User: The target is a glutaredoxin domain-containing protein from Armatimonadota: MASRITLYGKPNHPDVKRLKREMKVMYVEYDVRDPAEDARARQRLADELGAVPAVPIVEVKRADGDGSVFLVNPDEPTLRQSLYSEDILSITAYWV

The starting antibody Fv, numbered sequentially along each chain: VH: EVQLVQSGAEVKKPGASVKVSCKASGYTFAFYLMHWVRQAPGQGLEWMGRINPYNGNTNYAQKFQGRVTMTRDTSISTAYMELSRLRSDDTAVYYCARELGDYWGQGTLVTVSS VL: QSVLTQPPSVSEAPRQRVTISCSGSSSNIGSNDVHWYQQLPGKAPKLLIYYNDFRQAGVSDRFSGSKSGTSASLAISGLQSEDEADYYCAAIDNSLRAFVFGGGTKLTVL

The predicted pose of the binder on its target:
Amino acid sequence: MASRITLYGKPNHPDVKRLKREMKVMYVEYDVRDPAEDARARQRLADELGAVPAVPIVEVKRADGDGSVFLVNPDEPTLRQSLYSEDILSITAYWV
Amino acid sequence: EVQLVQSGAEVKKPGASVKVSCKASGYTFAFYLMHWVRQAPGQGLEWMGRINPYNGNTNYAQKFQGRVTMTRDTSISTAYMELSRLRSDDTAVYYCARELGDYWGQGTLVTVSS
Amino acid sequence: QSVLTQPPSVSEAPRQRVTISCSGSSSNIGSNDVHWYQQLPGKAPKLLIYYNDFRQAGVSDRFSGSKSGTSASLAISGLQSEDEADYYCAAIDNSLRAFVFGGGTKLTVL
Repeated sequence: MASRITLYGKPNHPDVKRLKREMKVMYVEYDVRDPAEDARARQRLADELGAVPAVPIVEVKRADGDGSVFLVNPDEPTLRQSLYSEDILSITAYWV
Repeated sequence: EVQLVQSGAEVKKPGASVKVSCKASGYTFAFYLMHWVRQAPGQGLEWMGRINPYNGNTNYAQKFQGRVTMTRDTSISTAYMELSRLRSDDTAVYYCARELGDYWGQGTLVTVSS
Repeated sequence: QSVLTQPPSVSEAPRQRVTISCSGSSSNIGSNDVHWYQQLPGKAPKLLIYYNDFRQAGVSDRFSGSKSGTSASLAISGLQSEDEADYYCAAIDNSLRAFVFGGGTKLTVL
């Protein structure tokens, strides 16, 4: 199904690689978009954040369906907090 | 510096219960799954189950259904595993492990003997 | 009877390369990623490899993992005496709805 998580950034950026690894450990699905290659992604970030940051962005669709939370290069605890707050990790037994 | 510190060794008689604790520090306890794995003397690792500390949801290996209870107290960052109706083949070291096992407790020896 | 089958023991000379096999089925390794653990004598297990071939932080690049079909392999190059340990593979099994370990392999460095 459509992912509730979008990771924005360059594929080879060290923090993009870190975020991908962390989300794989959590067993969450996510889409990847590169703002350097994707004008619509670039526009969305500019509209939502007022800029296109040089660091990765994680967009999490809100649990109530009303927009998204945008996280600027989050560390793992911050990412986990948002995924719990938006009922991604709190509802799913993402293991067996 | 993530740490998982378990309660001390226990000696139990058949038919009794044991409750092992695993106190976490150095990370946000509620955000990471906690697994329980045991190892009988000279034997391999055996997965017993896991708990999601955020909401208390559990999944137990079928072998332990009806005998194991996994709980947590988020206010003190502590997970618990209770095994009831003990028998001699429950003698083992019991481990807690975070997520895929990036951190493990030191183990708790439980000896069940008459 | 372990769901995942490992040789009970392997041995090899120092500085050589050894592989440890892990054989499963379509309900586990065939459908899910494989993880590897090292257990030194008297110690808790330690994660080495997760999701088939990712090395855990602090693990030497002498350790590598691979998966093909319903089997997985842990390779250790440049063997050292401190590599003597028990090694376990693990995966989720969809039929059992459980995490399962292999029976373990004792590595001896001769």

Expert: All structures, and whether a change strengthens, weakens or maintains binding, are computed rather than measured.

User: What happens with isoleucine in place of heavy-chain Tyr32, valine in place of heavy-chain Leu100 and tryptophan in place of light-chain Tyr51?

Expert: Predicted affinity falls sharply. Originally, Tyr32 contacts target Glu76 and Arg80, Leu100 meets target Trp95, and Tyr51 hydrogen-bonds to target Lys24's backbone. The mutant cannot be placed reliably, so its contacts are unknown.

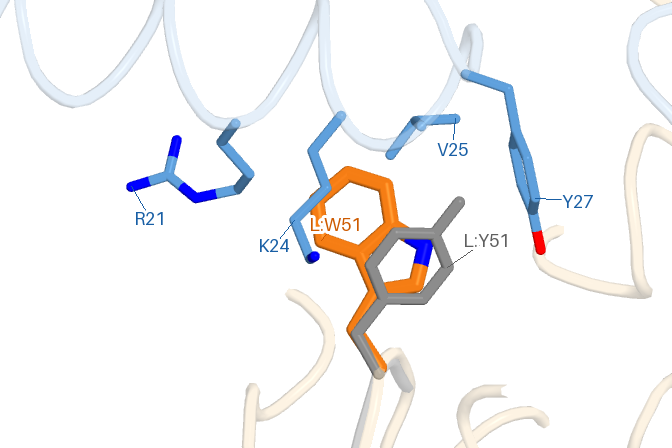
Light-chain Trp51 overlaid on the earlier pose near target Lys24 and Tyr27, with the old side chain gray, the new orange and the target blue. Each close-up shows one of several predicted models, with close polar atoms joined by dashes; the text goes by what most predictions agree on, which may be fewer bonds.

User: Threonine in place of heavy-chain Ala30, phenylalanine in place of heavy-chain Leu33 and glutamate in place of light-chain Ala98?

Expert: This mutant badly underperforms in silico, with no dependable structure. Leu33 rests against target Trp95, where phenylalanine may be too bulky.

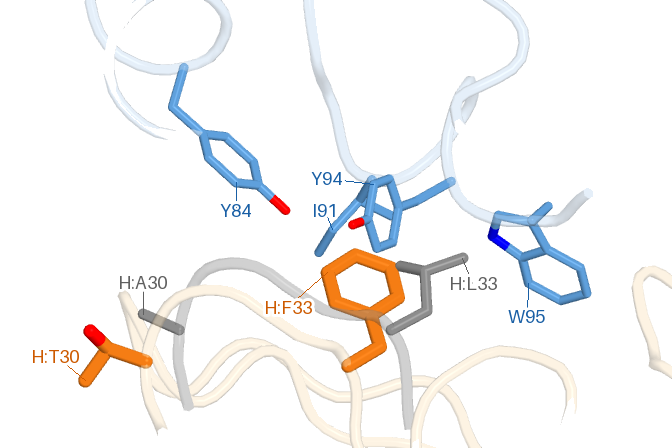
Heavy-chain Phe33 and Thr30, with target Tyr84 and Trp95.

User: Leucine in place of heavy-chain Phe31 and tyrosine in place of light-chain Phe54?

Expert: Predicted affinity rises, making this the current lead. Leu31 keeps contact with target Arg80, Gln81 and Tyr84 and adds Pro77, perhaps fitting that helix better. Tyr54 retains target Lys24 and gains Arg21, which light-chain Tyr50 releases. Either change could be responsible.

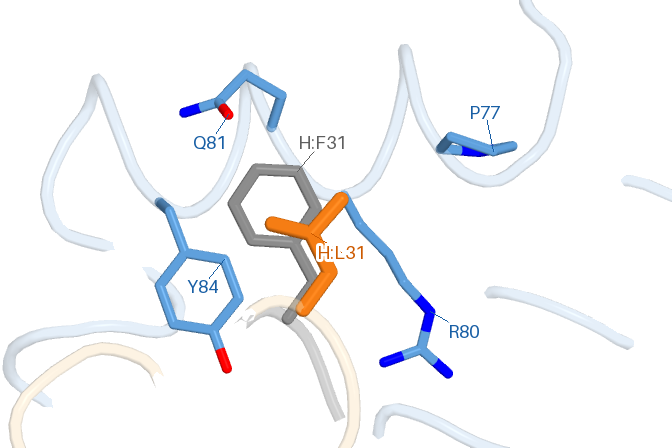
Heavy-chain Leu31, with target Pro77, Arg80, Gln81 and Tyr84.

User: Lysine in place of heavy-chain Tyr54 and phenylalanine in place of light-chain Tyr54?

Expert: Predicted affinity is far lower than the current lead's, and placement is uncertain. The heavy-chain ring lies against target Tyr84 and Ser90, packing that flexible, charged lysine may not reproduce.

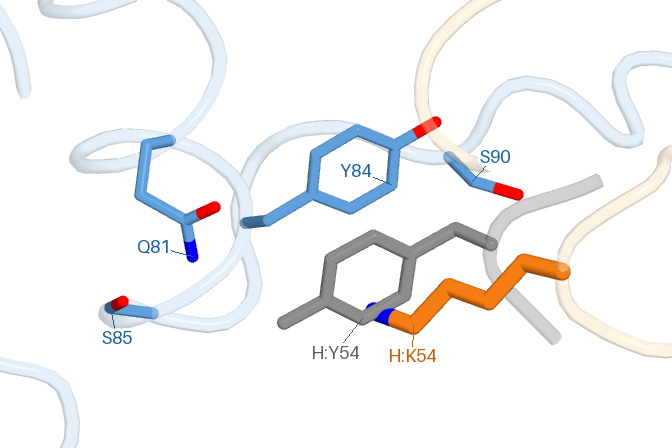
Heavy-chain Lys54, with target Tyr84 and Ser90.

User: Phenylalanine in place of heavy-chain Leu31, glutamate in place of light-chain Tyr54 and asparagine in place of light-chain Arg97?

Expert: Predicted affinity falls. Phe31 loses target Pro77, while Glu54 loses target Arg21 and only grazes Lys24, suggesting that opposite charge cannot replace packing here. Position 97 remains peripheral.

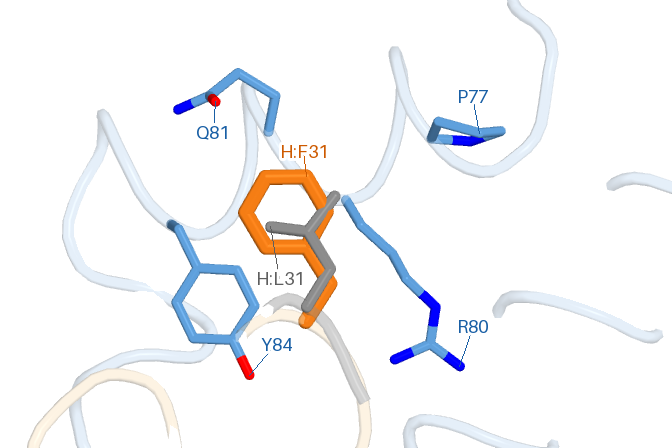
Heavy-chain Phe31, with target Pro77 and Tyr84.

User: In the heavy chain, methionine in place of Ala30 and glutamine in place of both Leu31 and Glu99?

Expert: Predicted affinity falls steeply. Glu99 forms a salt bridge with target Arg80, which neutral glutamine cannot. That is a plausible cause, though no trustworthy complex emerges.

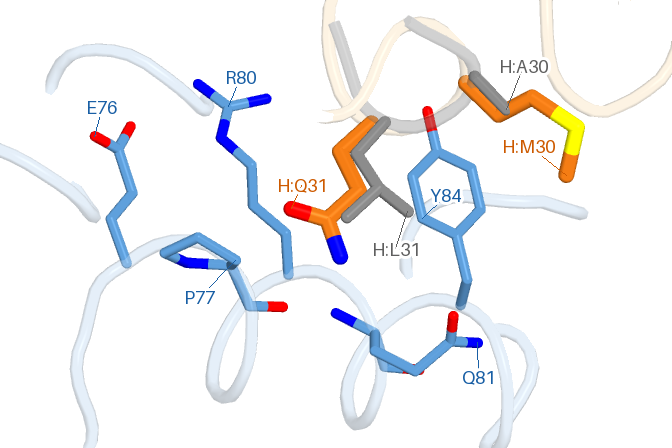
Heavy-chain Gln31 and Met30 overlaid on the earlier pose, with target Arg80 and Tyr84.

User: Isoleucine in place of heavy-chain Tyr54 and glutamate in place of light-chain Asp33?

Expert: The pair greatly underperforms in silico, leaving the geometry unresolved. Asp33 only brushes target Lys24, so suspicion falls on losing the aromatic ring against target Tyr84.

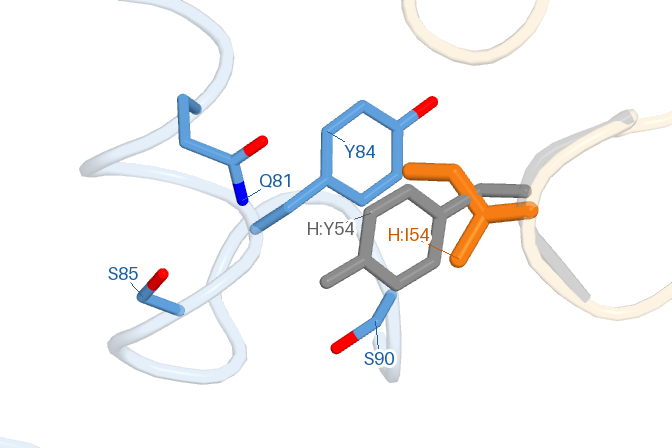
Heavy-chain Ile54 overlaid on the earlier pose, with target Tyr84 and Ser90.

User: Alanine in place of heavy-chain Glu99, glutamate in place of light-chain Tyr50 and valine in place of light-chain Phe99?

Expert: Predicted affinity is much lower. The changes remove the charge paired with target Arg80 and the rings against target Val25 and Trp95. No reliable new contacts can be assigned.

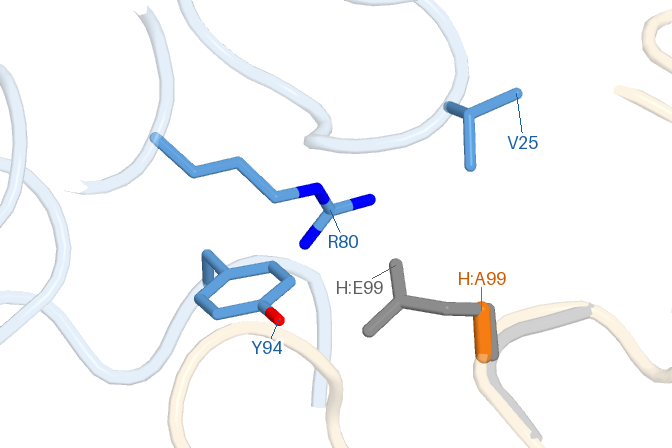
Heavy-chain Ala99 overlaid on the earlier pose, with target Arg80 and Tyr94.

User: Phenylalanine in place of both heavy-chain Leu31 and light-chain Tyr54, and glutamate in place of heavy-chain Asn52?

Expert: Predicted affinity falls heavily. The phenylalanines lose target Pro77 and Lys24, respectively. Glu52 touches target Ile91 but gives up asparagine's hydrogen bond to target Tyr84. New hydrogen bonds elsewhere apparently cannot compensate.

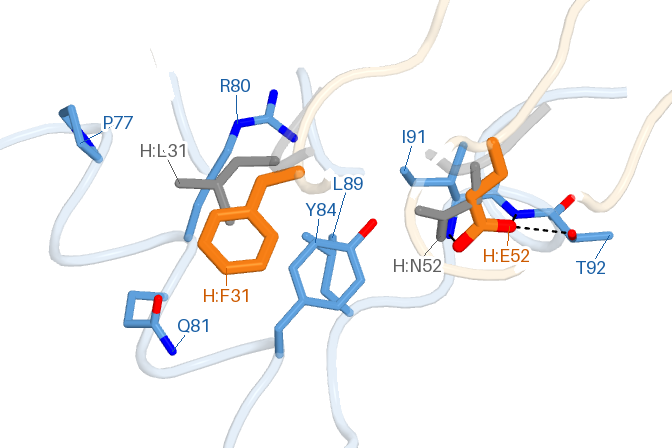
Heavy-chain Phe31 and Glu52, with target Pro77, Tyr84 and Ile91.

User: In the heavy chain, asparagine in place of Leu31 and isoleucine in place of both Arg50 and Glu99?

Expert: Predicted affinity is far lower, with no credible arrangement. Isoleucine can replace neither Arg50's hydrogen bond to target Val96's backbone nor Glu99's salt bridge to target Arg80.

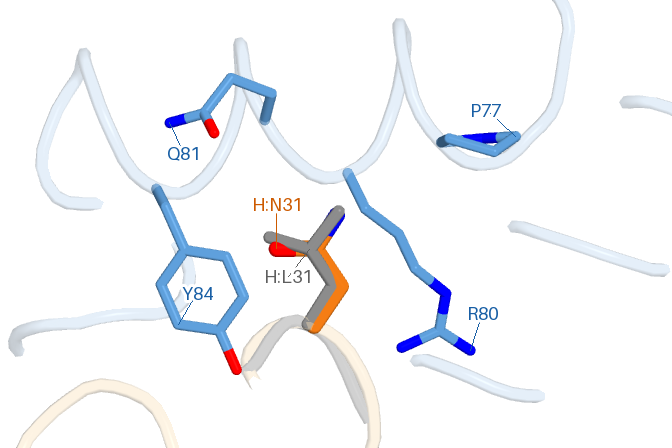
Heavy-chain Asn31 overlaid on the earlier pose, with target Pro77 and Arg80.

User: Glutamine in place of heavy-chain Asn52, lysine in place of light-chain Asn32 and arginine in place of light-chain Tyr51?

Expert: This mutant outperforms in silico and becomes the current lead. The longer Gln52 hydrogen-bonds to target Leu89's backbone instead of Tyr84. Arg51 keeps the bond to target Lys24's backbone but loses Val25. Lys32 drops a hydrogen bond to target Tyr27, while light-chain His35 gains one. These trades do not clearly explain the improvement.

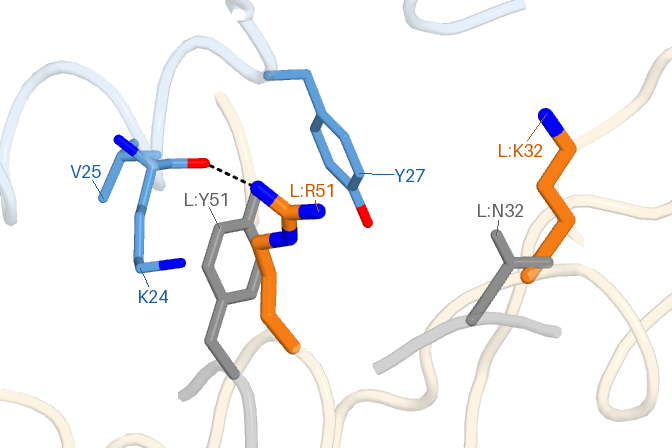
Light-chain Arg51 and Lys32, with target Lys24 and Tyr27.

User: Tryptophan in place of heavy-chain Ala30, leucine in place of heavy-chain Asn55 and phenylalanine in place of light-chain Ile92?

Expert: Predicted affinity is essentially unchanged, so the current lead stays. Both heavy-chain positions remain marginal, and Phe92 meets target Trp95 and Val96 as isoleucine does.

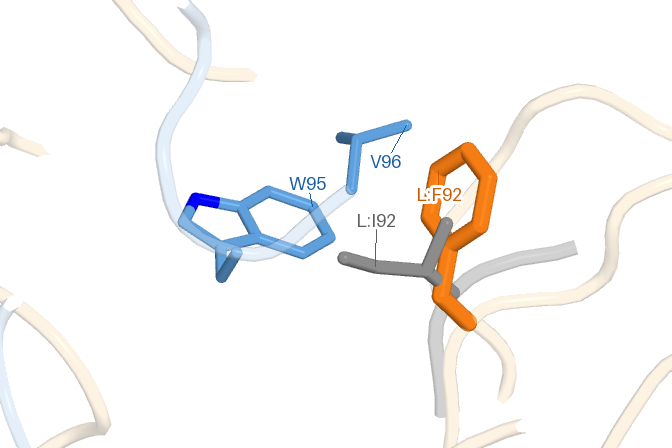
Light-chain Phe92, with target Trp95 and Val96.

User: Proline in place of heavy-chain Arg50, threonine in place of light-chain Asp33 and asparagine in place of light-chain Tyr54?

Expert: Predicted affinity falls sharply, and the binding mode is unclear. In the current lead, these residues hydrogen-bond to target Val96, Tyr27 and Lys24, respectively. Proline cannot donate a hydrogen bond and may distort its strand.

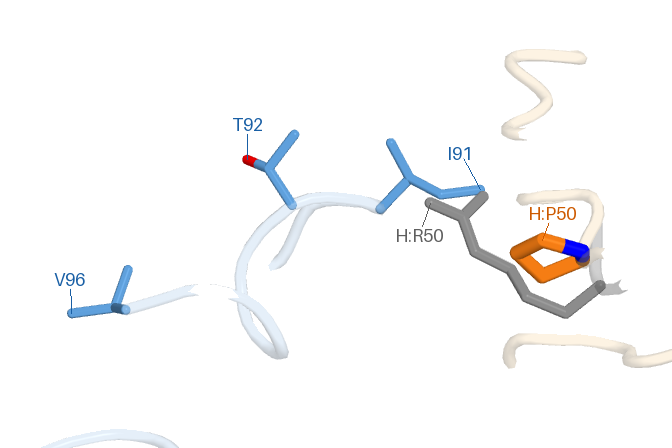
Heavy-chain Pro50, with target Ile91 and Val96.

User: Isoleucine in place of heavy-chain Ala30, leucine in place of light-chain Tyr54 and glutamate in place of light-chain Ala98?

Expert: Predicted affinity is far higher, and this becomes the current lead. Leu54 still lies against target Lys24, without tyrosine's hydrogen bond, while Ile30 and Glu98 stay peripheral. Light-chain Lys32 gains a backbone hydrogen bond to target Tyr27, which light-chain Ile92 now touches. Subtle repositioning may help, but the contacts hardly explain so large a gain.

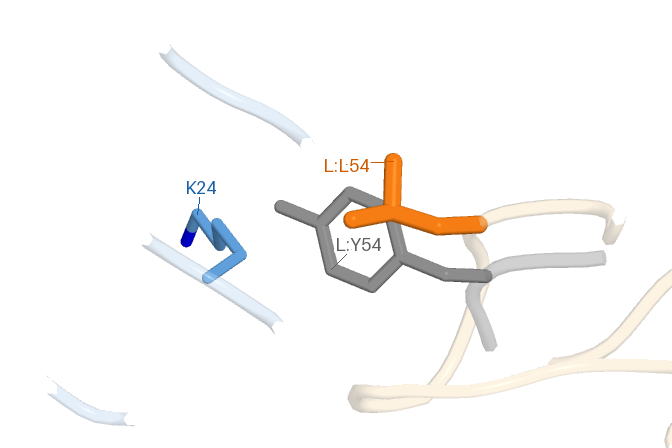
Light-chain Leu54, with target Lys24.

User: In the heavy chain, isoleucine in place of Leu33, leucine in place of Tyr54 and aspartate in place of Glu99?

Expert: The mutant severely underperforms in silico. Ile33 retains target Trp95 and Asp99 still pairs with target Arg80, but Leu54 loses tyrosine's hydrogen bond to target Gln81. Backbone hydrogen bonds with target Leu89 and Tyr27 also vanish, suggesting a shifted interface.

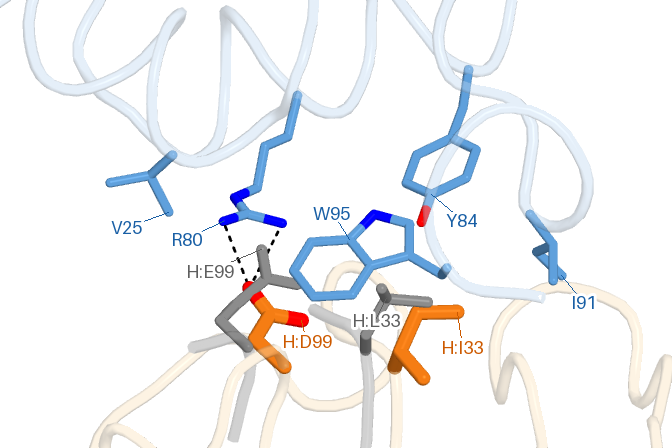
Heavy-chain Asp99 and Ile33, with target Arg80 and Trp95.

User: Arginine in place of heavy-chain Tyr32, tyrosine in place of heavy-chain Leu33 and leucine in place of light-chain Phe99?

Expert: Predicted affinity is much lower, without a convincing complex. Arginine may repel target Arg80, which Tyr32 contacts, and the other changes may disturb packing around target Trp95.

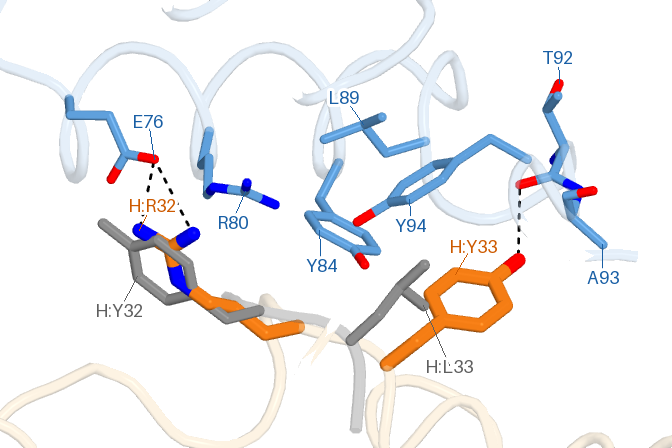
Heavy-chain Arg32 and Tyr33, with target Glu76, Arg80 and Tyr94.

User: Which design is best overall?

Expert: The current lead, with predicted affinity far above the start and a confidently modelled interface: VH: EVQLVQSGAEVKKPGASVKVSCKASGYTFILYLMHWVRQAPGQGLEWMGRIQPYNGNTNYAQKFQGRVTMTRDTSISTAYMELSRLRSDDTAVYYCARELGDYWGQGTLVTVSS VL: QSVLTQPPSVSEAPRQRVTISCSGSSSNIGSKDVHWYQQLPGKAPKLLIYRNDLRQAGVSDRFSGSKSGTSASLAISGLQSEDEADYYCAAIDNSLREFVFGGGTKLTVL

It carries heavy-chain Ile30, Leu31 and Gln52, and light-chain Lys32, Arg51, Leu54 and Glu98.

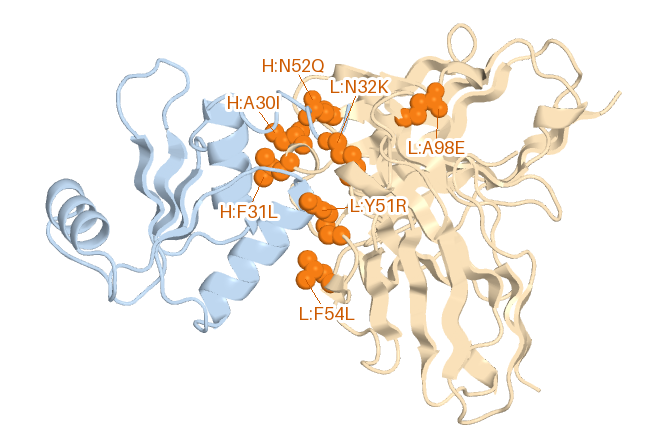
The final complex, target pale blue and binder pale orange, with changed side chains as orange spheres.

User: What does this target want from a binder?

Expert: The predictions favor enclosing target Trp95 with heavy-chain Leu33, His35 and Leu100 and light-chain Ile92 and Phe99. Along the target's Arg80 helix, they favor heavy-chain leucine at 31, tyrosines at 32 and 54, and glutamate at 99. Heavy-chain Arg50 and Gln52 and light-chain Arg51 supply hydrogen bonds to target backbone, while light-chain Leu54 meets target Lys24 and light-chain Lys32 and His35 hold target Tyr27.

Because the changes come in groups, individual preferences are inferences. Still, the predictions argue against neutralizing or shortening heavy-chain Glu99, removing the ring of heavy-chain Tyr54, replacing heavy-chain Arg50 with a nonpolar residue, or putting an aromatic in place of heavy-chain Leu33.